# Point mutations in a nanobody directed at a cytochrome b5 heme-binding domain

The target was a cytochrome b5 heme-binding domain-containing protein from Eutheria.

Target sequence: MLHMGRAVELILDQEEDQPIYMAVKGVVFDVTSGKEFYGRGAPYNALTGKDSTRGVAKMSLDPADLTHDTTGLTAEELESLDDVFTKVYKAKYPIVGYTARRILNEDGSPNLDFKPEDQPHFDIKDEF

Starting nanobody, numbered sequentially along the chain: QWQLVESGGGLVQAGGSLRLSCTASGFTISRYALGWYRQTAGNEREWVAFISGGGTTVYADSVEGRFTISRDNAKNTVYLQMNSLKPEDTAVYYCAAHRYLGGVDEEYSYWGQGTPVTVSS

Structure prediction before any mutation:
């Protein structure tokens, strides 16, 4: 239960055999099973260790787009973000937490509008 | 109904160059991320080069500086310029169009049938 709503610090880890994390829409995914795409020297590595919402939405690996900021995104880009979030990230990778920006208000108080994401296809680590 | 068709493969001497082309029909590549992959017999397919929808390119370490991926959305075509070829580059080369940046599943990607490249020493 305490896993729900937990802020997860995203850390760039350069050691082999460590989990690979990335965030999309403030949701932190464990993408380790996709290390052929997200690992060091792999095509999507630039998205890891951070909230890459903008890059995912824009289909962009430009360094300026490797951020959570969705300001100025078109309706088409926002629709693409929702599609990839659901069909790729939620479908394929377990959620391990949420970014502080999604869980907390700027003053550090709990965001009372926060709602966890549903992943019926994965075991939640507190289900045992 | 949809296809990706690679061309431009063949036999070339080490140190030589080839330009691979991959043309899509039945869909437009403009909203897709595009990649080149290669495979030798008995081995897993290896990623070679990637170009995002916005034009950012990324390369595998083994080809960086020698290969260049580019796209021409008007011709519905992606290219791989291969320079300074080595015998280790011998493989069947496949292009792919990925609907989503983070996905390579067959469900969200189109794959070509491949074009063989042989680099002789």
């Amino acid at each position: 239960m305490l896993h729900m709503g937990r802020a997860v610090e995203l850390i760039l880890d350069q050691e082999e055999d460590q989990p690979i994390y990335m965030a999309v829409k403030g949701v932190v995914f464990d993408v380790t099973s996709g290390k052929e795409f997200y690992g060091r020297g792999a095509p999507y590595n630039a998205l890891t260790g951070k909230d890459s919402t903008r890059g995912v939405a824009k289909m962009s690996l430009d360094p300026a787009d490797l951020t959570h900021d969705t300001t100025g995104l078109t309706a088409e880009e926002l629709e693409s973000l929702d599609d990839v979030f659901t069909k790729v990230y939620k479908a394929k990778y377990p959620i391990v937490g949420y970014t502080a920006r999604r869980i907390l208000n700027e003053d550090g108080s709990p965001n009372l509008d926060f709602k966890p994401e549903d992943q019926p296809h994965f075991d939640i680590k507190d289900e045992f | 109904q949809w296809q990706l068709v690679e061309s431009g493969g063949g036999l070339v001497q080490a140190g030589g160059s080839l330009r691979l082309s991959c043309t899509a029909s039945g869909f437009t590549i403009s909203r897709y991320a595009l990649g080149w992959y290669r495979q030798t017999a008995g081995n897993e397919r290896e990623w070679v080069a990637f170009i995002s929808g916005g034009g950012t390119t990324v390369y595998a370490d083994s080809v960086e500086g020698r290969f260049t991926i580019s796209r021409d959305n008007a011709k519905n075509t992606v290219y791989l310029q291969m320079n300074s070829l080595k015998p280790e580059d011998t493989a069947v080369y496949y292009c792919a169009a990925h609907r989503y940046l983070g996905g390579v599943d067959e469900e969200y990607s189109y794959w070509g049938q491949g074009t063989p490249v042989t680099v002789s020493s």

All structures and changes in binding came from computational assessment of modelled interfaces, and none was measured.

1. G53A, in CDR2 of the binder, was predicted to leave binding about the same. The glycine formed a backbone-to-backbone hydrogen bond with target M59, whereas alanine packed against that residue without the bond. One contact may have compensated for the other. The starting design remained the template, the best design so far and the basis for the next mutation.

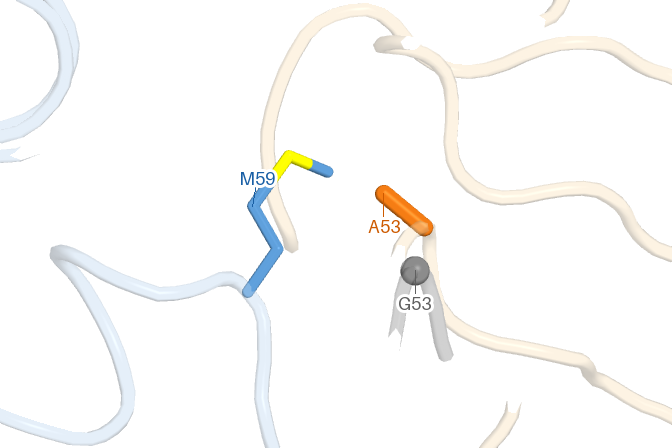
G53A beside target M59, with the old residue in gray, the new one in orange and the target in blue. In every panel, a dashed line is a polar contact in that particular model; some don't hold up in repeat predictions, and the text doesn't count them.

2. V58K, in CDR2, gave a poorer predicted binder and was discarded. Both valine and lysine only grazed target P43 and L61. Elsewhere, binder Y37 gained contact with target F37, and binder E44 no longer lay near the like-charged target E36. These apparently favorable shifts did not explain the result, although a charged side chain may have suited the nonpolar surroundings poorly.

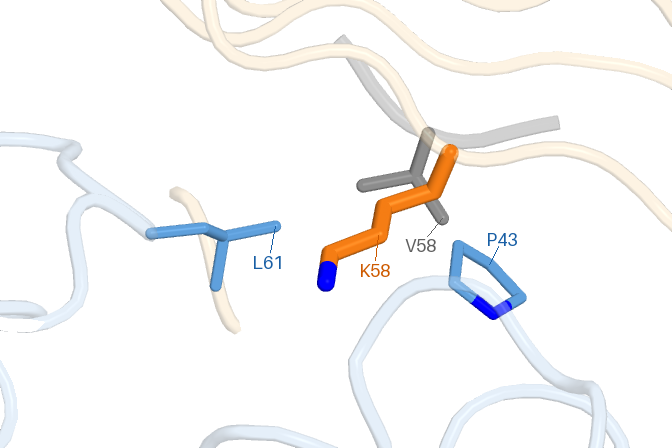
V58K with target P43 and L61.

3. G103A, in CDR3, made little difference to predicted binding, and the template was kept. Glycine had only marginal contact with target Y44 and V88. The alanine backbone formed a hydrogen bond to Y44 while binder L101 lost its own, suggesting that the interaction had simply moved along the loop.

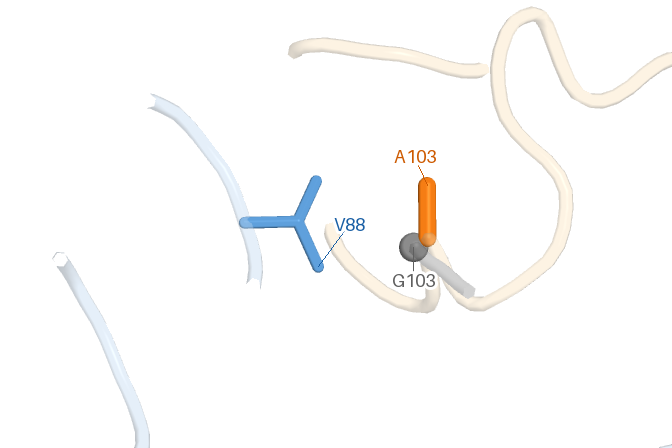
G103A next to target V88.

4. D105E, in CDR3, produced a comparable predicted binder and was not adopted. Aspartate and glutamate each lay against target K92 and formed a salt bridge with it. The flexible lysine apparently accommodated either length of acidic side chain.

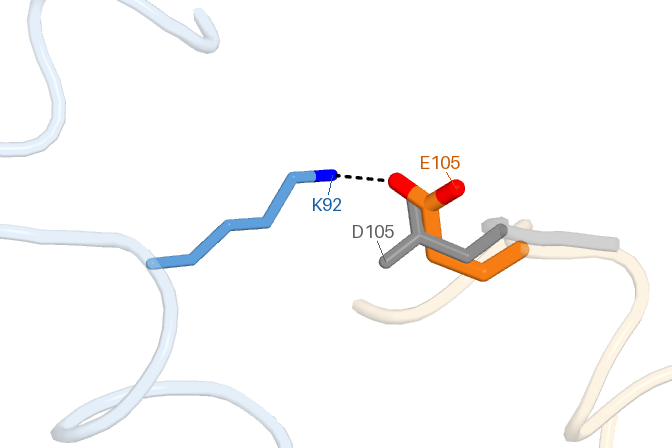
D105E with target K92.

5. L101V, in CDR3, was predicted to weaken binding, so leucine stayed. It had packed among target Y44, L47, M59 and L61. Valine preserved the backbone hydrogen bond to Y44 and the packing with Y44 and M59, but lost both target leucines. Being one carbon shorter, it probably could not span this hydrophobic patch.

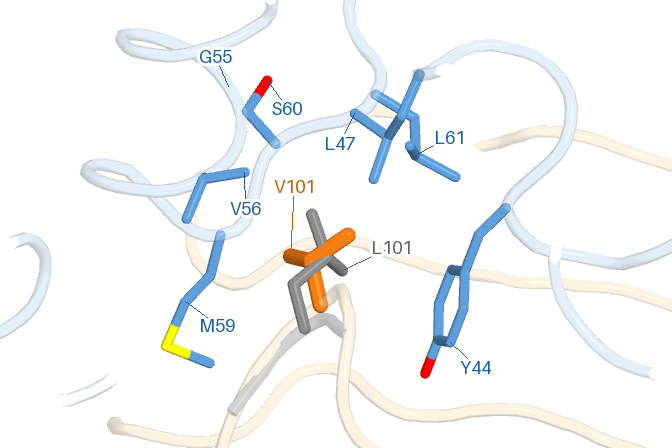
L101V among target residues including Y44, L47, M59 and L61.

6. G103S, in CDR3, was predicted to strengthen binding and entered the template. Where glycine had only skimmed target Y44 and V88, serine rested against V88 and took over the backbone hydrogen bond to Y44 from binder L101. Alanine had made the same exchange of bonds without benefit in step 3, so the added V88 contact was the likelier source of the gain.

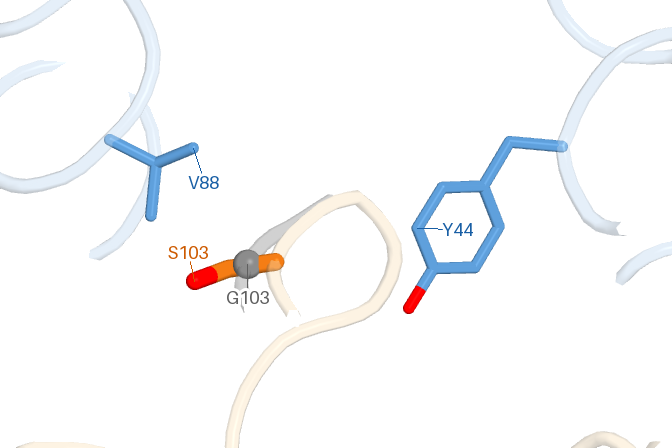
G103S with target Y44 and V88.

7. V58Y, in CDR2, made the nanobody a poorer predicted binder and was dropped. Valine had lain at the fringe of target A42, P43 and L61. Tyrosine packed against L61 and hydrogen-bonded to the backbones of target L61 and D62 and to the D62 side chain. Binder Y37 and W111 also reached target F37, and binder R45 formed a salt bridge with target E36. However, binder F50 lost target P43 and Y44, and binder S52 lost L61. The bulky ring may have shifted the nanobody, sacrificing packing worth more than the new contacts.

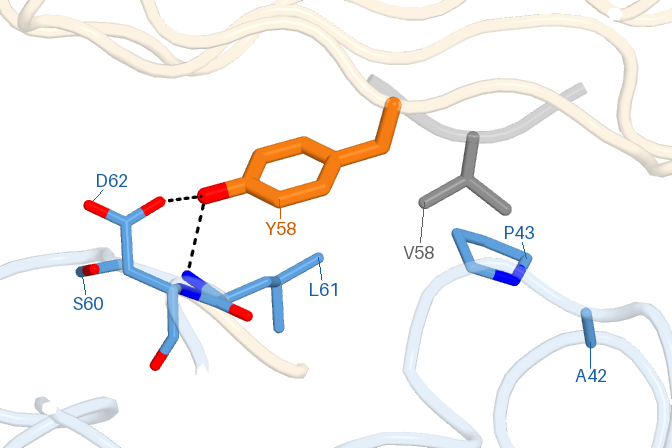
V58Y near target A42, P43, S60, L61 and D62.

8. G102E, in CDR3, was predicted to weaken binding greatly and was rejected. The glycine backbone had hydrogen-bonded to target Y38. Glutamate lodged among target F37, Y38, Y44, V88 and Y93, with hydrogen bonds to Y38 and Y93 and a salt bridge to target K92. Binder L101 gained target Y44 but lost S60 and L61, and binder G54 lost its backbone bond to target M59. Crowding a charge into this largely aromatic site probably cost more than its new partners repaid.

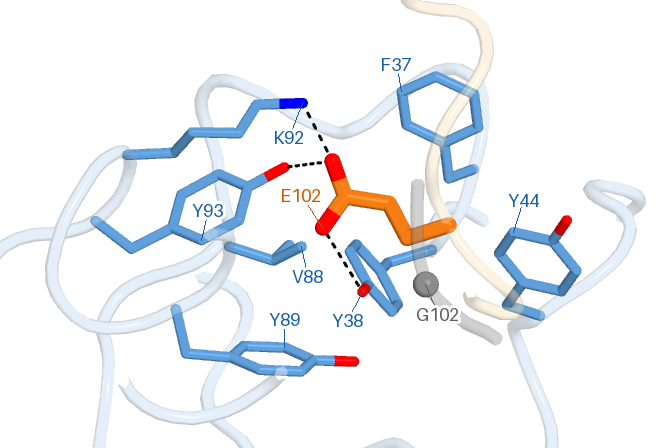
G102E among target residues including F37, Y38, Y44, K92 and Y93.

9. S52A, in CDR2, yielded a better predicted binder and joined G103S in the template. Both residues lay against target S60 and L61. Binder L101 gained packing with target Y44, while the backbone bond between binder G54 and target M59 disappeared. The hydrogen bond that serine made to the M59 backbone in the starting design was already absent, so removing an unpaired hydroxyl beside L61 may have helped.

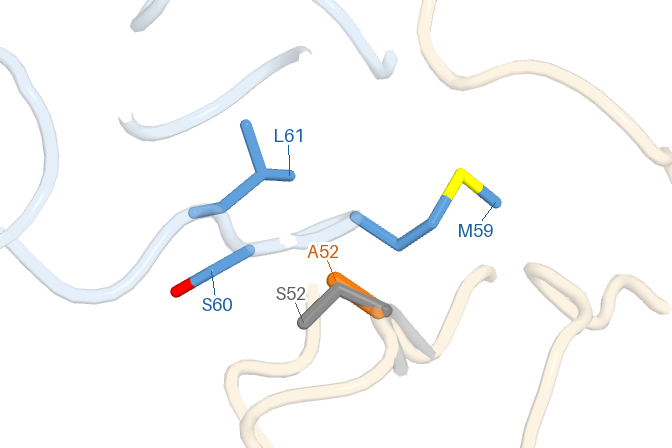
S52A with target M59, S60 and L61.

10. G53A, applied to the updated template, left predicted binding essentially unchanged and was not retained. This time alanine kept the glycine's backbone hydrogen bond to target M59 and added packing there, but neighboring binder A52 lost contact with target S60. The two changes may have cancelled.

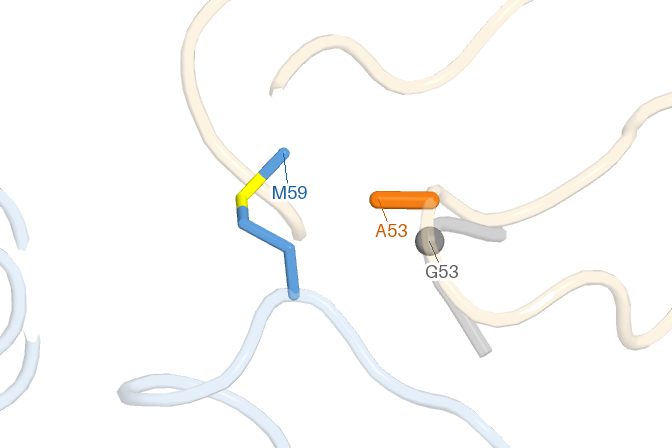
G53A alongside target M59.

11. Y108H, in CDR3, was predicted neither to strengthen nor to weaken binding appreciably, and tyrosine stayed. Either ring rested against target K87, suggesting that this contact did not depend on the size or hydroxyl of tyrosine.

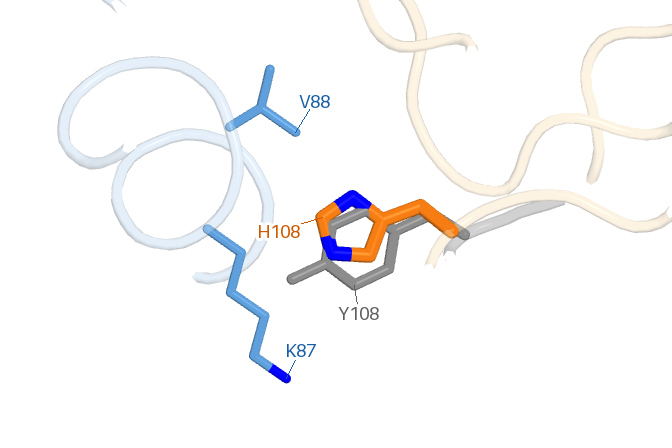
Y108H near target K87 and V88.

12. A33N, in CDR1, gave a better predicted binder and was carried forward. Alanine and asparagine both merely brushed target M59, so direct contact did not explain the gain. In the binder's CDR2, the backbone bond to M59 passed from G53 to G54, T56 gained a hydrogen bond to the backbone of target L61, and V58 settled against L61. Binder A52 lost target S60 and L61. Asparagine may thus have acted indirectly, by reseating the adjacent loop.

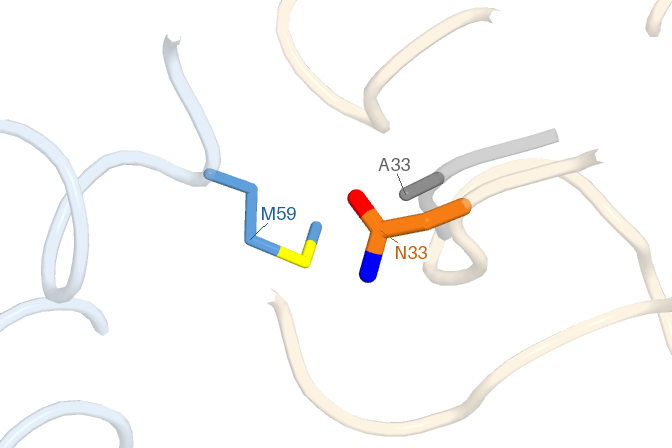
A33N beside target M59.

13. R99K, in CDR3, had no clear effect on predicted binding, and the template stood. Arginine and lysine carried the same charge and both made only glancing contact with target M59, consistent with a minor role at the interface.

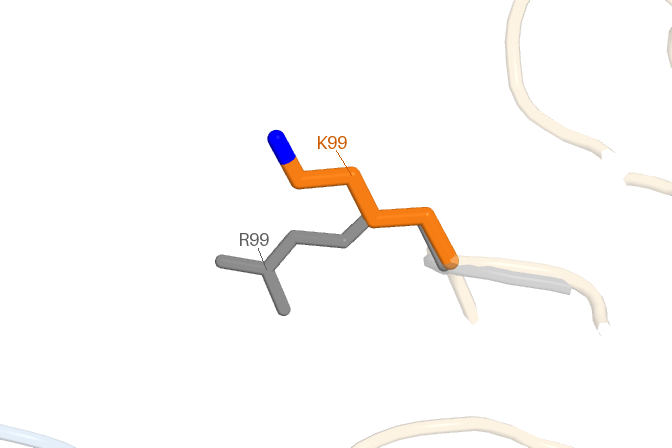
R99K, with no target residue close enough to be drawn.

14. R31N, in CDR1, resulted in a similar predicted binder and was not kept. Arginine formed a salt bridge with target E76, whereas asparagine only just reached target M59. The bridge seemingly contributed little, as is common for ion pairs that compete with water.

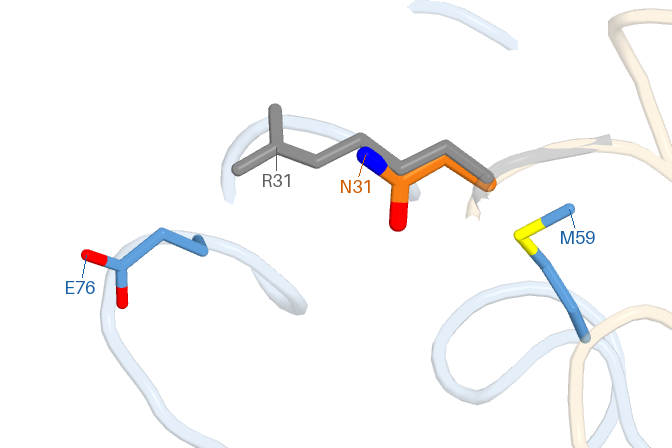
R31N with target M59 and E76.

15. L101V, repeated in CDR3 of the current template, was predicted to weaken binding sharply and was discarded. Valine retained target Y44 and M59 but exchanged L61 for V56. Binder CDR2 also largely reverted to its arrangement before step 12: the M59 bond returned from G54 to G53, A52 regained L61, T56 lost its bond to the L61 backbone, and V58 lost its L61 packing. As in step 5, the shorter side chain fell short of L61, and the accompanying CDR2 shift may explain the larger penalty.

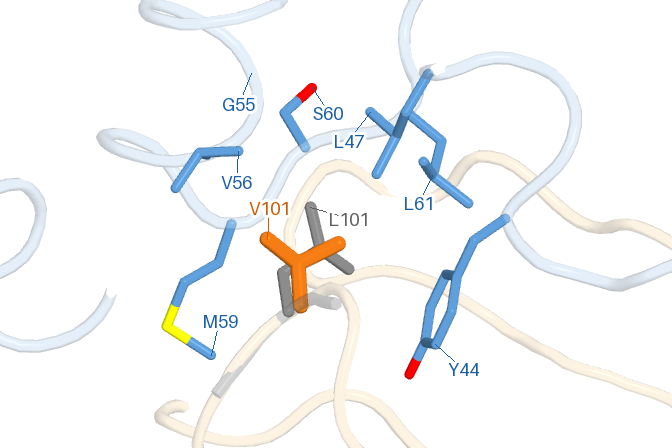
L101V among target residues including Y44, V56, M59 and L61.

The best design combined A33N, S52A and G103S. It was a far better predicted binder than the starting nanobody, with moderate confidence in its modelled interface.

Final nanobody: QWQLVESGGGLVQAGGSLRLSCTASGFTISRYNLGWYRQTAGNEREWVAFIAGGGTTVYADSVEGRFTISRDNAKNTVYLQMNSLKPEDTAVYYCAAHRYLGSVDEEYSYWGQGTPVTVSS

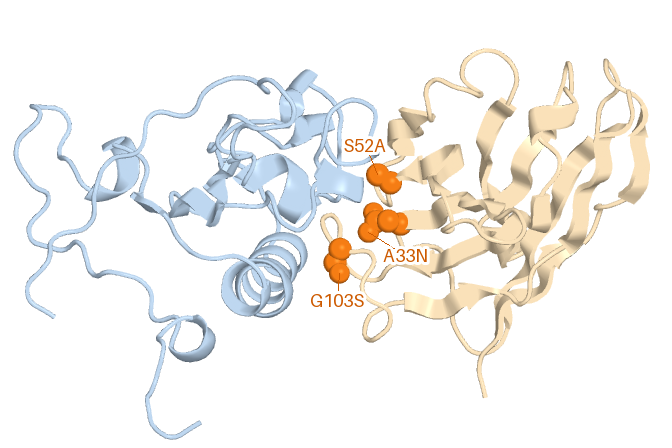
The final complex, with the target in pale blue, the binder in pale orange and the side chains introduced by A33N, S52A and G103S as orange spheres.

The predictions favored a binder that covered the target's hydrophobic surface around P43, Y44, M59 and L61, using aromatic W47 and F50, a compact valine at 58 and the full reach of leucine at 101. Binder G54 and T56 added hydrogen bonds to the target backbone. In CDR3, Y100 lay along target D83, V84, K87 and V88, V104 covered target F37 and Y44, and either acidic residue at 105 paired with target K92. Binder W47, F50, G54, T56, Y100 and V104 were never mutated, so their roles rested on modelled contacts alone.

Small residues were preferred at several close approaches, namely alanine at 52, glycine at 102 and serine at 103, while asparagine at 33 appeared to help indirectly. Binder positions 31, 53, 99 and 108 tolerated the mutations tried. The predictions argued against shortening L101, placing glutamate at 102, or putting lysine or tyrosine at 58, and suggested that extra polar contacts were a poor trade when a larger side chain disturbed the hydrophobic packing.